Scientist: The target is restriction endonuclease subunit R from a Bacteroidota bacterium: MKSLQIQFRNYDFRFRKEKEEEKIFDIIRKKFVALTPEEFVRQNILHHLVFDKHYPKGLISIETGLKVFELNKRTDLIVFDKNAKPFLLIECKAPAIKVTQAVLDQVSRYNLKLKAPFIVVSNGNETLICKINFETEEYIFLQELPAIDGK

The starting minibinder is: DDIYERPKRYYFGGKGQEEKEREGLPEMKEKLSKVLEKMKNPEARKILEKAINAKNFSDMDEAFLELDFKYPEEFEKHVADAYERFMEILNQ

Folding the sequences together gives this model.
């Protein structure tokens, strides 16, 4: 298991402060959302995908707030390919949470239904990028995000 | 609209994270100890004890995840509110 540190640029984030609540503009949902440590990780990942890796914004879906019985757990980010199939499943964690095999296994269980060929887990400081071999049920750890067109 | 540059406290993994653990772990241990008193399943109790004895947020979260995976009904019935508080602390 081999993590990497994405070199996030100093992206041109939009911040707002309303009644002592800090907010950050979400470039996918096109609205200001609460600024939290986890949200800041998410927005850095989103900006990296869009501006550094050139993922089309229209292929990125952010969690919808779907609540299952297990404490508001939901898929964080899903990137779809040009055929509208799941391509990349991304889980963002607060920086205080280490990126471990247990976290990767949790995301992989969510992926059993989605079958995205790539999984990413990140806390902003450490990022795991995995390609899934569904025939052998093995992870292949990558040193960079895949190209959106599958190359 | 008050648009300004990045608040200075928003960098990854700064001093604030260690302070959150120092203050947040004792709060969670106290809360989870009360939850433990209500739980009857011995295996679920052992996993919750891992959360109670956790030395950092990562270990505590892993114990929550294990409990939810293995004993989801126990988690929903007894642990869900405590886990929600834990997530609030992580995101302060």
């Amino acid at each position: 298991m081999k993590s990497l540190q994405i070199q996030f640029r100093n992206y041109d984030f939009r911040f707002r402060k309303e009644k002592e609540e800090e907010k950050i503009f979400d470039i996918i949902r096109k609205k200001f959302v609460a600024l939290t440590p986890e949200e800041f990780v998410r927005q850095n990942i989103l900006h990296h995908l869009v501006f550094d890796k050139h993922y089309p914004k229209g292929l990125i879906s952010i969690e919808t707030g779907l609540k299952v019985f297990e404490l508001n757990k939901r898929t964080d980010l899903i990137v779809f390919d040009k055929n509208a199939k799941p391509f990349l499943l991304i889980e963002c964690k607060a920086p205080a949470i280490k990126v471990t095999q247990a976290v990767l296994d949790q995301v992989s269980r969510y992926n059993l239904k989605l079958k995205a060929p790539f999984i990413v887990v990140s806390n902003g400081n450490e990022t795991l990028i995995c390609k899934i071999n569904f025939e052998t049920e093995e992870y292949i750890f990558l040193q960079e995000l895949p190209a959106i067109d599958g190359k | 609209d008050d648009i300004y540059e990045r608040p200075k406290r928003y960098y990854f993994g700064g001093k604030g994270q260690e302070e959150k653990e120092r203050e947040g772990l004792p709060e969670m241990k106290e809360k989870l100890s009360k939850v433990l008193e209500k739980m009857k399943n011995p295996e679920a109790r052992k996993i919750l004890e891992k959360a109670i004895n956790a030395k950092n947020f990562s270990d505590m979260d892993e114990a929550f995840l294990e409990l939810d995976f293995k004993y989801p009904e126990e988690f929903e019935k007894h642990v869900a509110d405590a886990y929600e508080r834990f997530m609030e602390i992580l995101n302060q």

Colleague: Every structure and outcome here is a computed prediction, not a laboratory measurement.

Scientist: What do S58Q and P72E do to the binder?

Colleague: S58 hydrogen-bonds to the backbone of target A96 and K98, while P72 has no regular partner. Predicted affinity is lower, so the start remains the parent, the design we build on. The mutant cannot be placed reliably; glutamine may be too long for serine's spot.

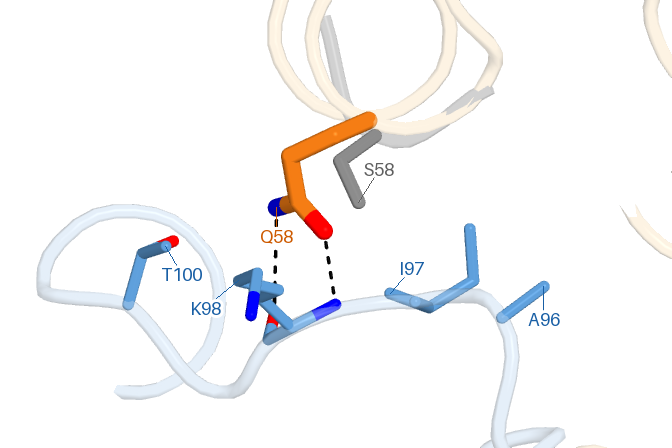
S58Q is shown by target A96 and K98, with the old side chain gray, the new one orange and target residues blue. Throughout, dashed lines are the polar contacts of just the one model drawn; the description keeps to bonds found in a majority of the models.

Scientist: What about L65V?

Colleague: L65 rests against target Q106. Predicted affinity is about the same, and leucine stays. Valine touches target A102, V103 and Q106, so either hydrophobic side chain seems to fit.

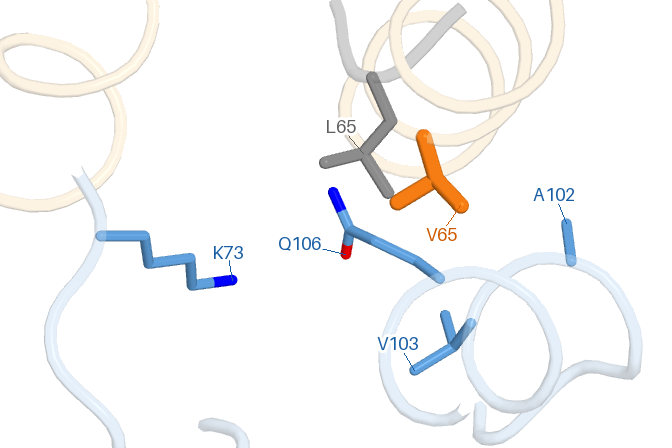
L65V is shown by target A102, V103 and Q106.

Scientist: And shortening an acid with E62D?

Colleague: E62 hydrogen-bonds to target T100 and touches A102. This mutant is predicted to bind more tightly and becomes the parent. Aspartate keeps both contacts and also packs against T100, which suggests a snugger fit. Elsewhere, binder D68 gains a salt bridge to target R109, while binder R6 loses its hydrogen bond to target N10.

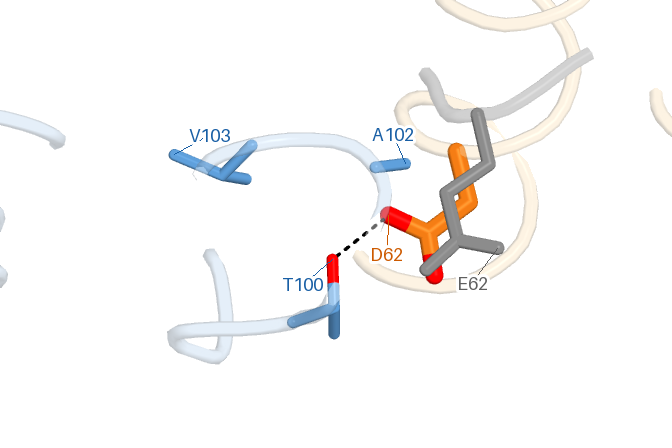
E62D appears beside target T100 and A102.

Scientist: How do P7A, Y10R and D61L fare together?

Colleague: P7 touches target F15, E22 and L35. Y10 covers target L35, T36, P37 and F40, with a hydrogen bond to the L35 backbone, and D61 meets target I97. Predicted affinity is far lower, so none is kept. No dependable arrangement emerges. Putting a charge on that largely hydrophobic patch could be costly, but the effects cannot be separated.

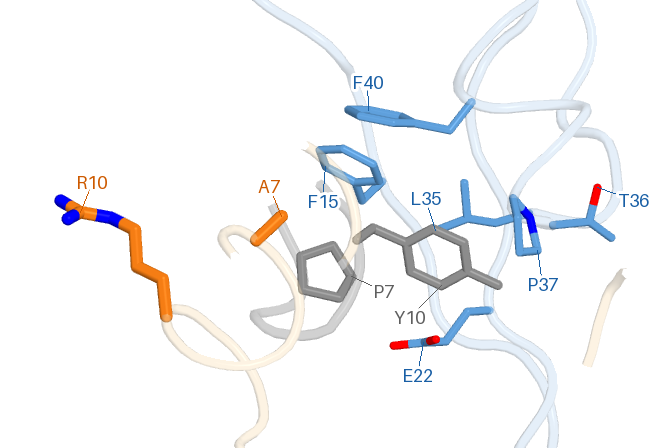
Y10R and P7A are overlaid on the parent's pose near target F15, L35 and F40.

Scientist: What happens with D2S, I3V and N91Q?

Colleague: D2 and I3 only graze the target around F15 and R16; N91 hydrogen-bonds to target T36 and the E38 backbone. Predicted affinity hardly moves, and the parent stands. S2 and V3 make no lasting contact, while Q91 preserves both bonds, so either amide appears to serve.

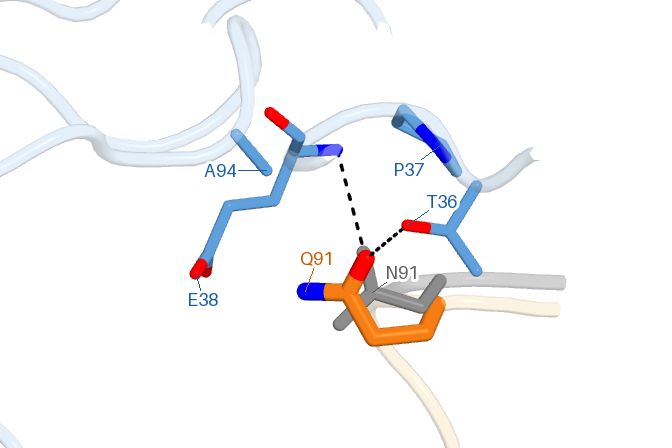
N91Q is drawn with target T36 and E38.

Scientist: And Q17I with M87R?

Colleague: Q17 lies against target A96, and M87 against target R74. Predicted affinity is higher, and both changes carry forward. I17 stays on A96, plausibly a better match for its methyl group, while R87 forms a salt bridge with target E38. Either could explain the gain.

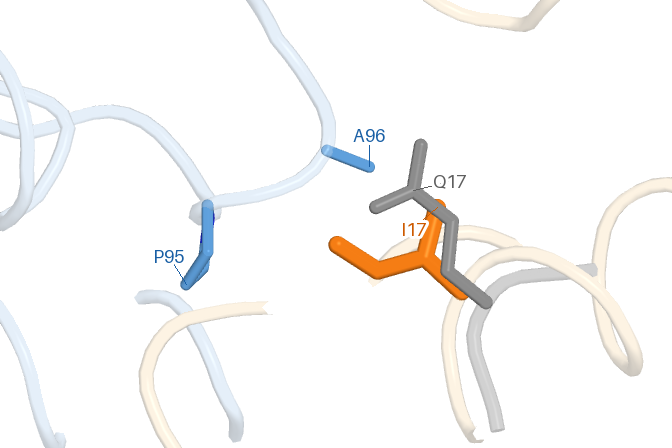
Q17I is shown near target P95 and A96.

Scientist: Suppose N91Q comes with P7I?

Colleague: P7 still touches target F15, E22 and L35, and N91 bonds to target T36 and the E38 backbone. The pair is predicted to bind more tightly and joins the parent. I7 contacts target F15, L35 and F40, a suitably hydrophobic set, and Q91 adds a hydrogen bond to E38 itself. The binder shifts, bringing its Y11 onto target F40 while its R9 and Y10 lose their bonds to target E22 and L35. The earlier neutral mutant containing N91Q hints that I7 matters, without isolating it.

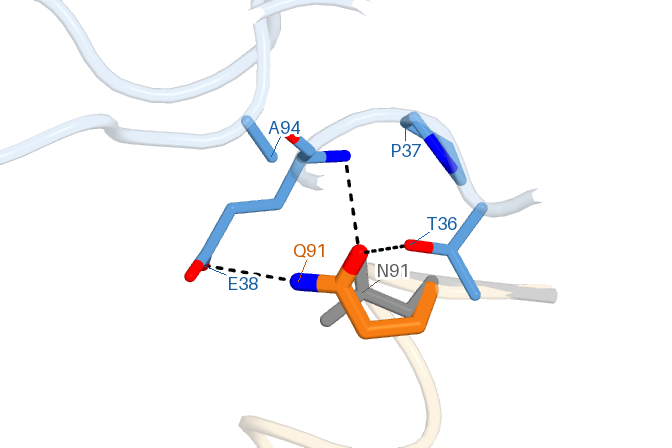
N91Q appears with target T36, P37 and E38.

Scientist: What do D68L and F86Y do?

Colleague: D68 has no consistent partner in this parent, and F86 just brushes target I97. The mutant is predicted to bind far more weakly and is dropped. Its placement is uncertain, and those sparse contacts don't explain the loss.

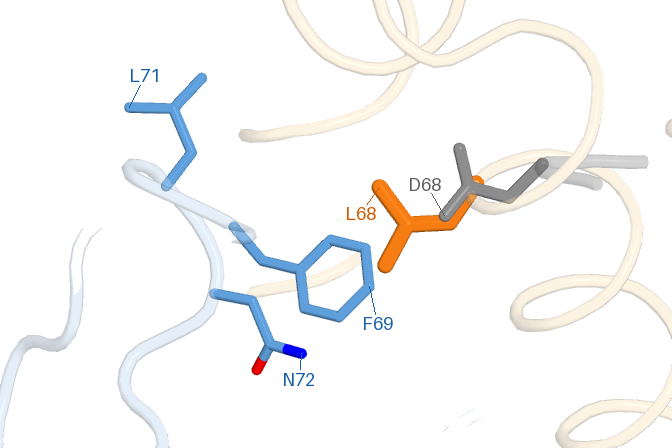
D68L is shown near target F69, L71 and N72.

Scientist: How about I3L, Y4R and Q91R?

Colleague: I3 touches target F15, Y4 touches target F13 and F15, and Q91 bonds to target T36 and E38. Predicted affinity is much lower, leaving the parent in place. There is no trustworthy pose, but arginine may substitute poorly for the aromatic ring, the amide or both.

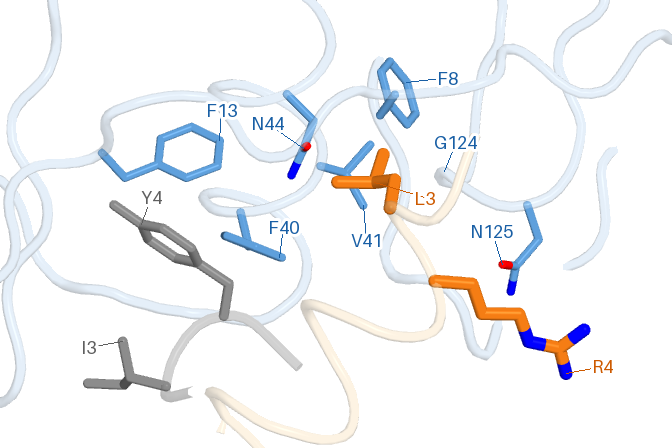
I3L and Y4R are overlaid on the parent's pose near target F8, F13 and F40.

Scientist: And F75W with E84T?

Colleague: Neither original residue holds a target contact. Predicted affinity is essentially unchanged, and neither change is kept. The replacements also stay unengaged, and new hydrogen bonds from binder Y4 and E5 to the target bring no evident benefit.

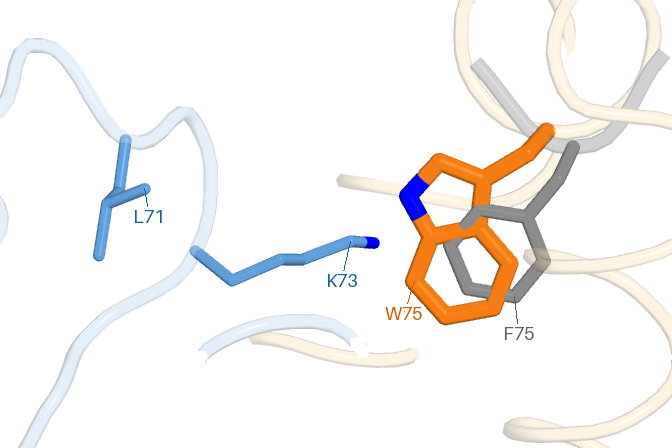
F75W is drawn with target L71 and K73.

Scientist: What about Y11W and E76N?

Colleague: Y11 now covers target L35, T36, P37 and F40 and bonds to the L35 backbone; E76 has no stable partner. Predicted affinity is higher, making this the parent. Tryptophan loses the hydrogen bond but covers the same residues. Since N76 stays unengaged, the broader ring is the likelier cause.

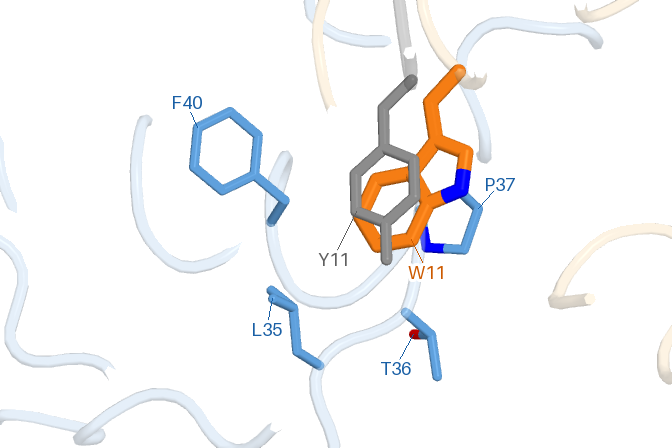
Y11W is shown against target L35, T36, P37 and F40.

Scientist: What comes of D61I and F69M?

Colleague: D61 sits against target I97, and binder F69 against target R109. This mutant is predicted to bind much more weakly, so both are discarded. It has no reliable placement. Losing an aromatic face against arginine might hurt, as might a beta-branched residue in the helix at 61.

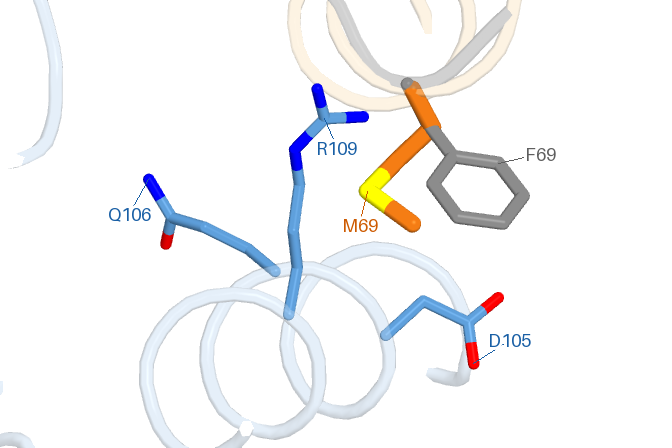
F69M is overlaid on the parent's pose by target Q106 and R109.

Scientist: And S58F alone?

Colleague: S58 nestles against target K98 and bonds to its backbone. Predicted affinity is far lower, and serine stays. Again the binder cannot be positioned with confidence. Together with the glutamine mutant, this suggests the site needs a small hydrogen-bonding side chain.

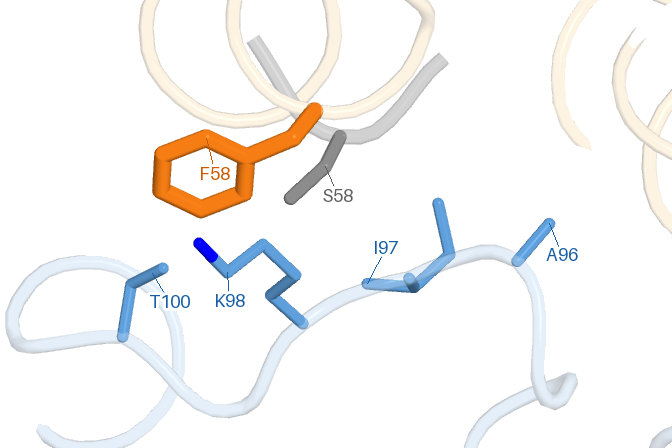
S58F is overlaid on the parent's pose by target A96, I97 and K98.

Scientist: What does W11L do?

Colleague: W11 spans target L35, T36, P37 and F40. With leucine, predicted affinity is lower, so tryptophan is retained. L11 misses F40, and the binder shifts, its I3 and I7 leaving target F15. A large ring apparently helps seat this helix.

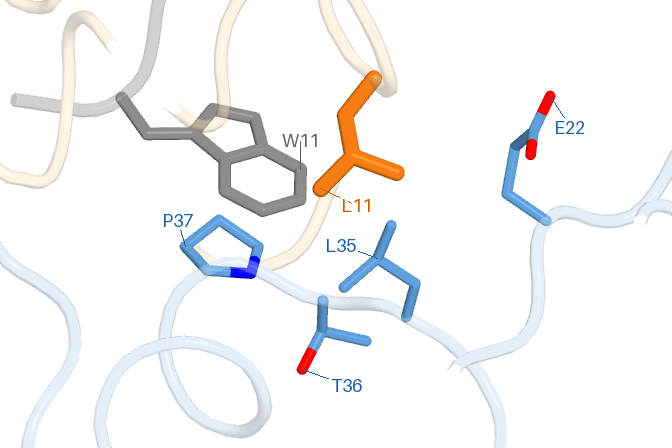
W11L is shown by target L35, T36 and P37, with the parent overlaid on the new pose.

Scientist: How do K8Q, D61Y and Y83M fare?

Colleague: Of the three, only D61 has a steady contact, with target I97. The mutant is predicted to bind more tightly, and all three carry forward. Y61 hydrogen-bonds to target K93 and packs against K93, I97 and V103; Q8 skims target F40, and M83 is unengaged. Tyrosine's ring and hydroxyl may offer what leucine and isoleucine cannot, although each comes with other changes.

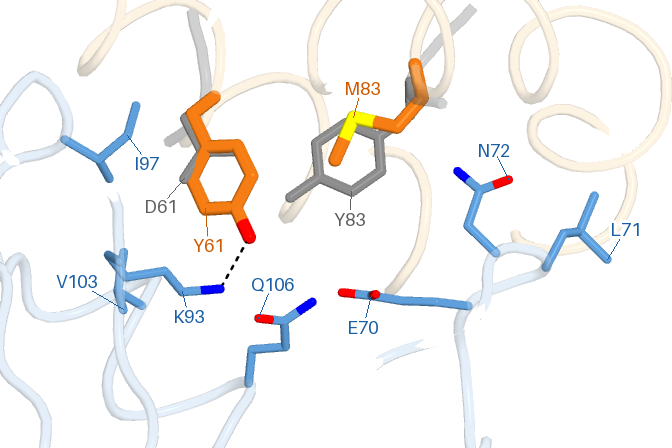
D61Y and Y83M appear with target L71, K93, I97 and V103.

Scientist: And G13S with N76E?

Colleague: Neither G13 nor N76 engages the target consistently. Predicted affinity stays about level, so the parent is unchanged. The replacements find no partners either. Restoring E76 at no apparent cost supports W11 as the source of the earlier gain.

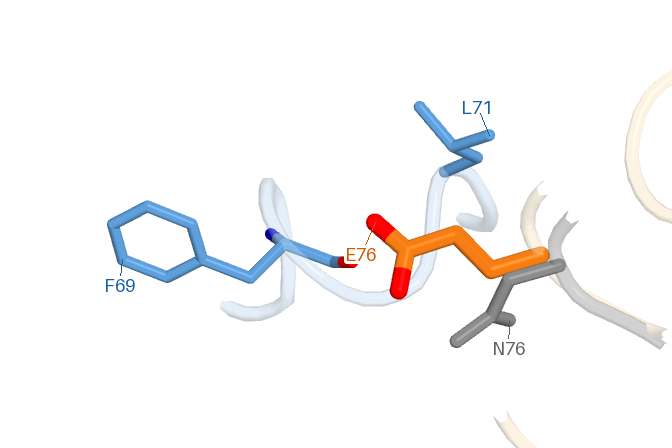
N76E is shown near target F69 and L71.

Scientist: What about E43Q?

Colleague: E43, on the binder's third helix, lies away from the target. Predicted affinity is similar, and glutamate stays. Q43 is also out of reach, which probably explains the indifference, though binder I7 loses contact with target F15.

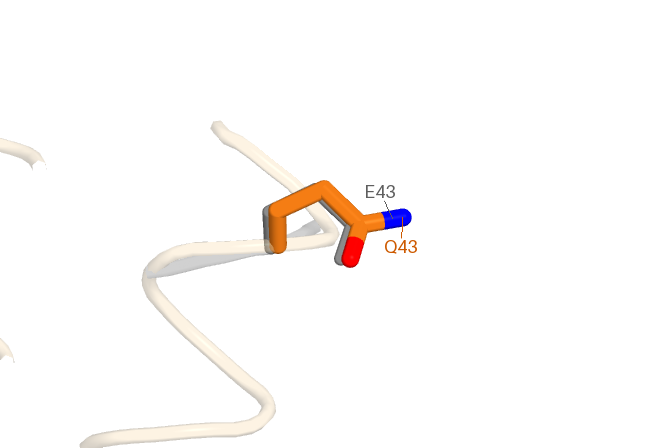
E43Q is shown with no target residue close enough to draw.

Scientist: And I3V with I17S?

Colleague: I3 lies against target F15 and L35, and I17 against target A96. Predicted affinity is far lower, so neither is adopted. V3 moves to target N10 and F13, S17 lets go of A96, and in the shifted pose binder W11 loses target L35 and T36. Both isoleucines may brace the interface. I3V appears in an earlier neutral mutant, but position 3 is scarcely engaged there, so either change could be responsible.

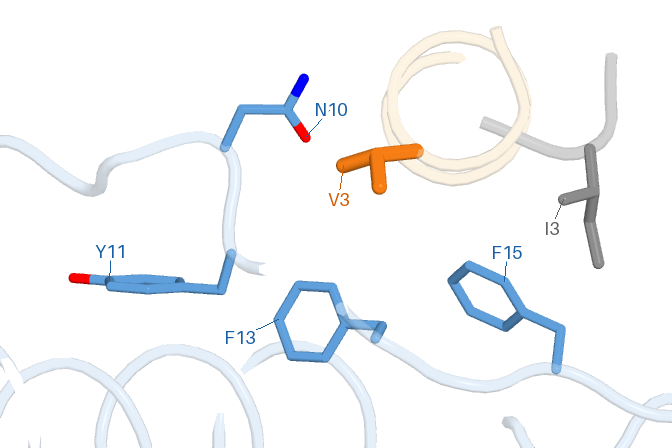
I3V is shown by target N10, F13 and F15, with the parent overlaid on the new pose.

Scientist: Which design is best overall?

Colleague: The one carrying P7I, K8Q, Y11W, Q17I, D61Y, E62D, E76N, Y83M, M87R and N91Q. It has a confidently modelled interface and far higher predicted affinity than the start: DDIYERIQRYWFGGKGIEEKEREGLPEMKEKLSKVLEKMKNPEARKILEKAINAKNFSDMYDAFLELDFKYPEEFNKHVADAMERFREILQQ

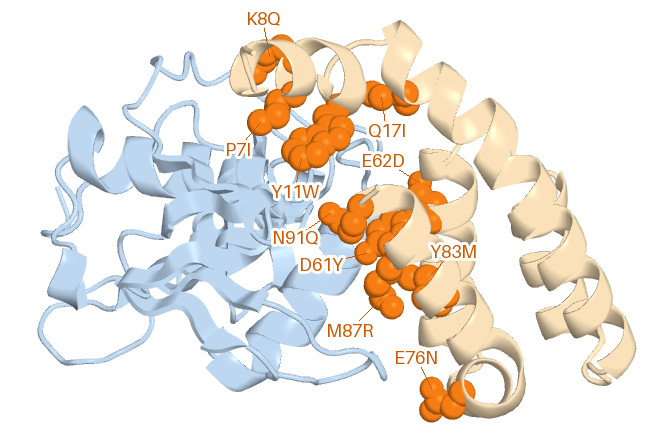
The final complex shows the target in pale blue, the binder in pale orange and changed side chains as orange spheres.

Scientist: So what does this target want from a binder?

Colleague: The predictions favor a hydrophobic face on the binder's first helix: isoleucines at 3 and 7 against target F15 and L35, tryptophan at 11 across target L35, T36, P37 and F40, and phenylalanine at 12 by target F40 and V41. Binder I17 extends that coverage to target A96.

On the fourth helix, they favor a small serine at 58 for the target's K98 backbone, tyrosine at 61 for target K93 and I97, and a short aspartate at 62 for target T100. Position 65 accepts leucine or valine, and the best design keeps F69 on target R109. On the fifth helix, an amide at 91 bonds to target T36 and E38.

They disfavor bulk at 58 and trading the ring at 11 for leucine. Less certainly, because the changes come in groups, they argue against arginine in place of the first helix's aromatics or the amide at 91, and against shrinking the isoleucines at 3 and 17.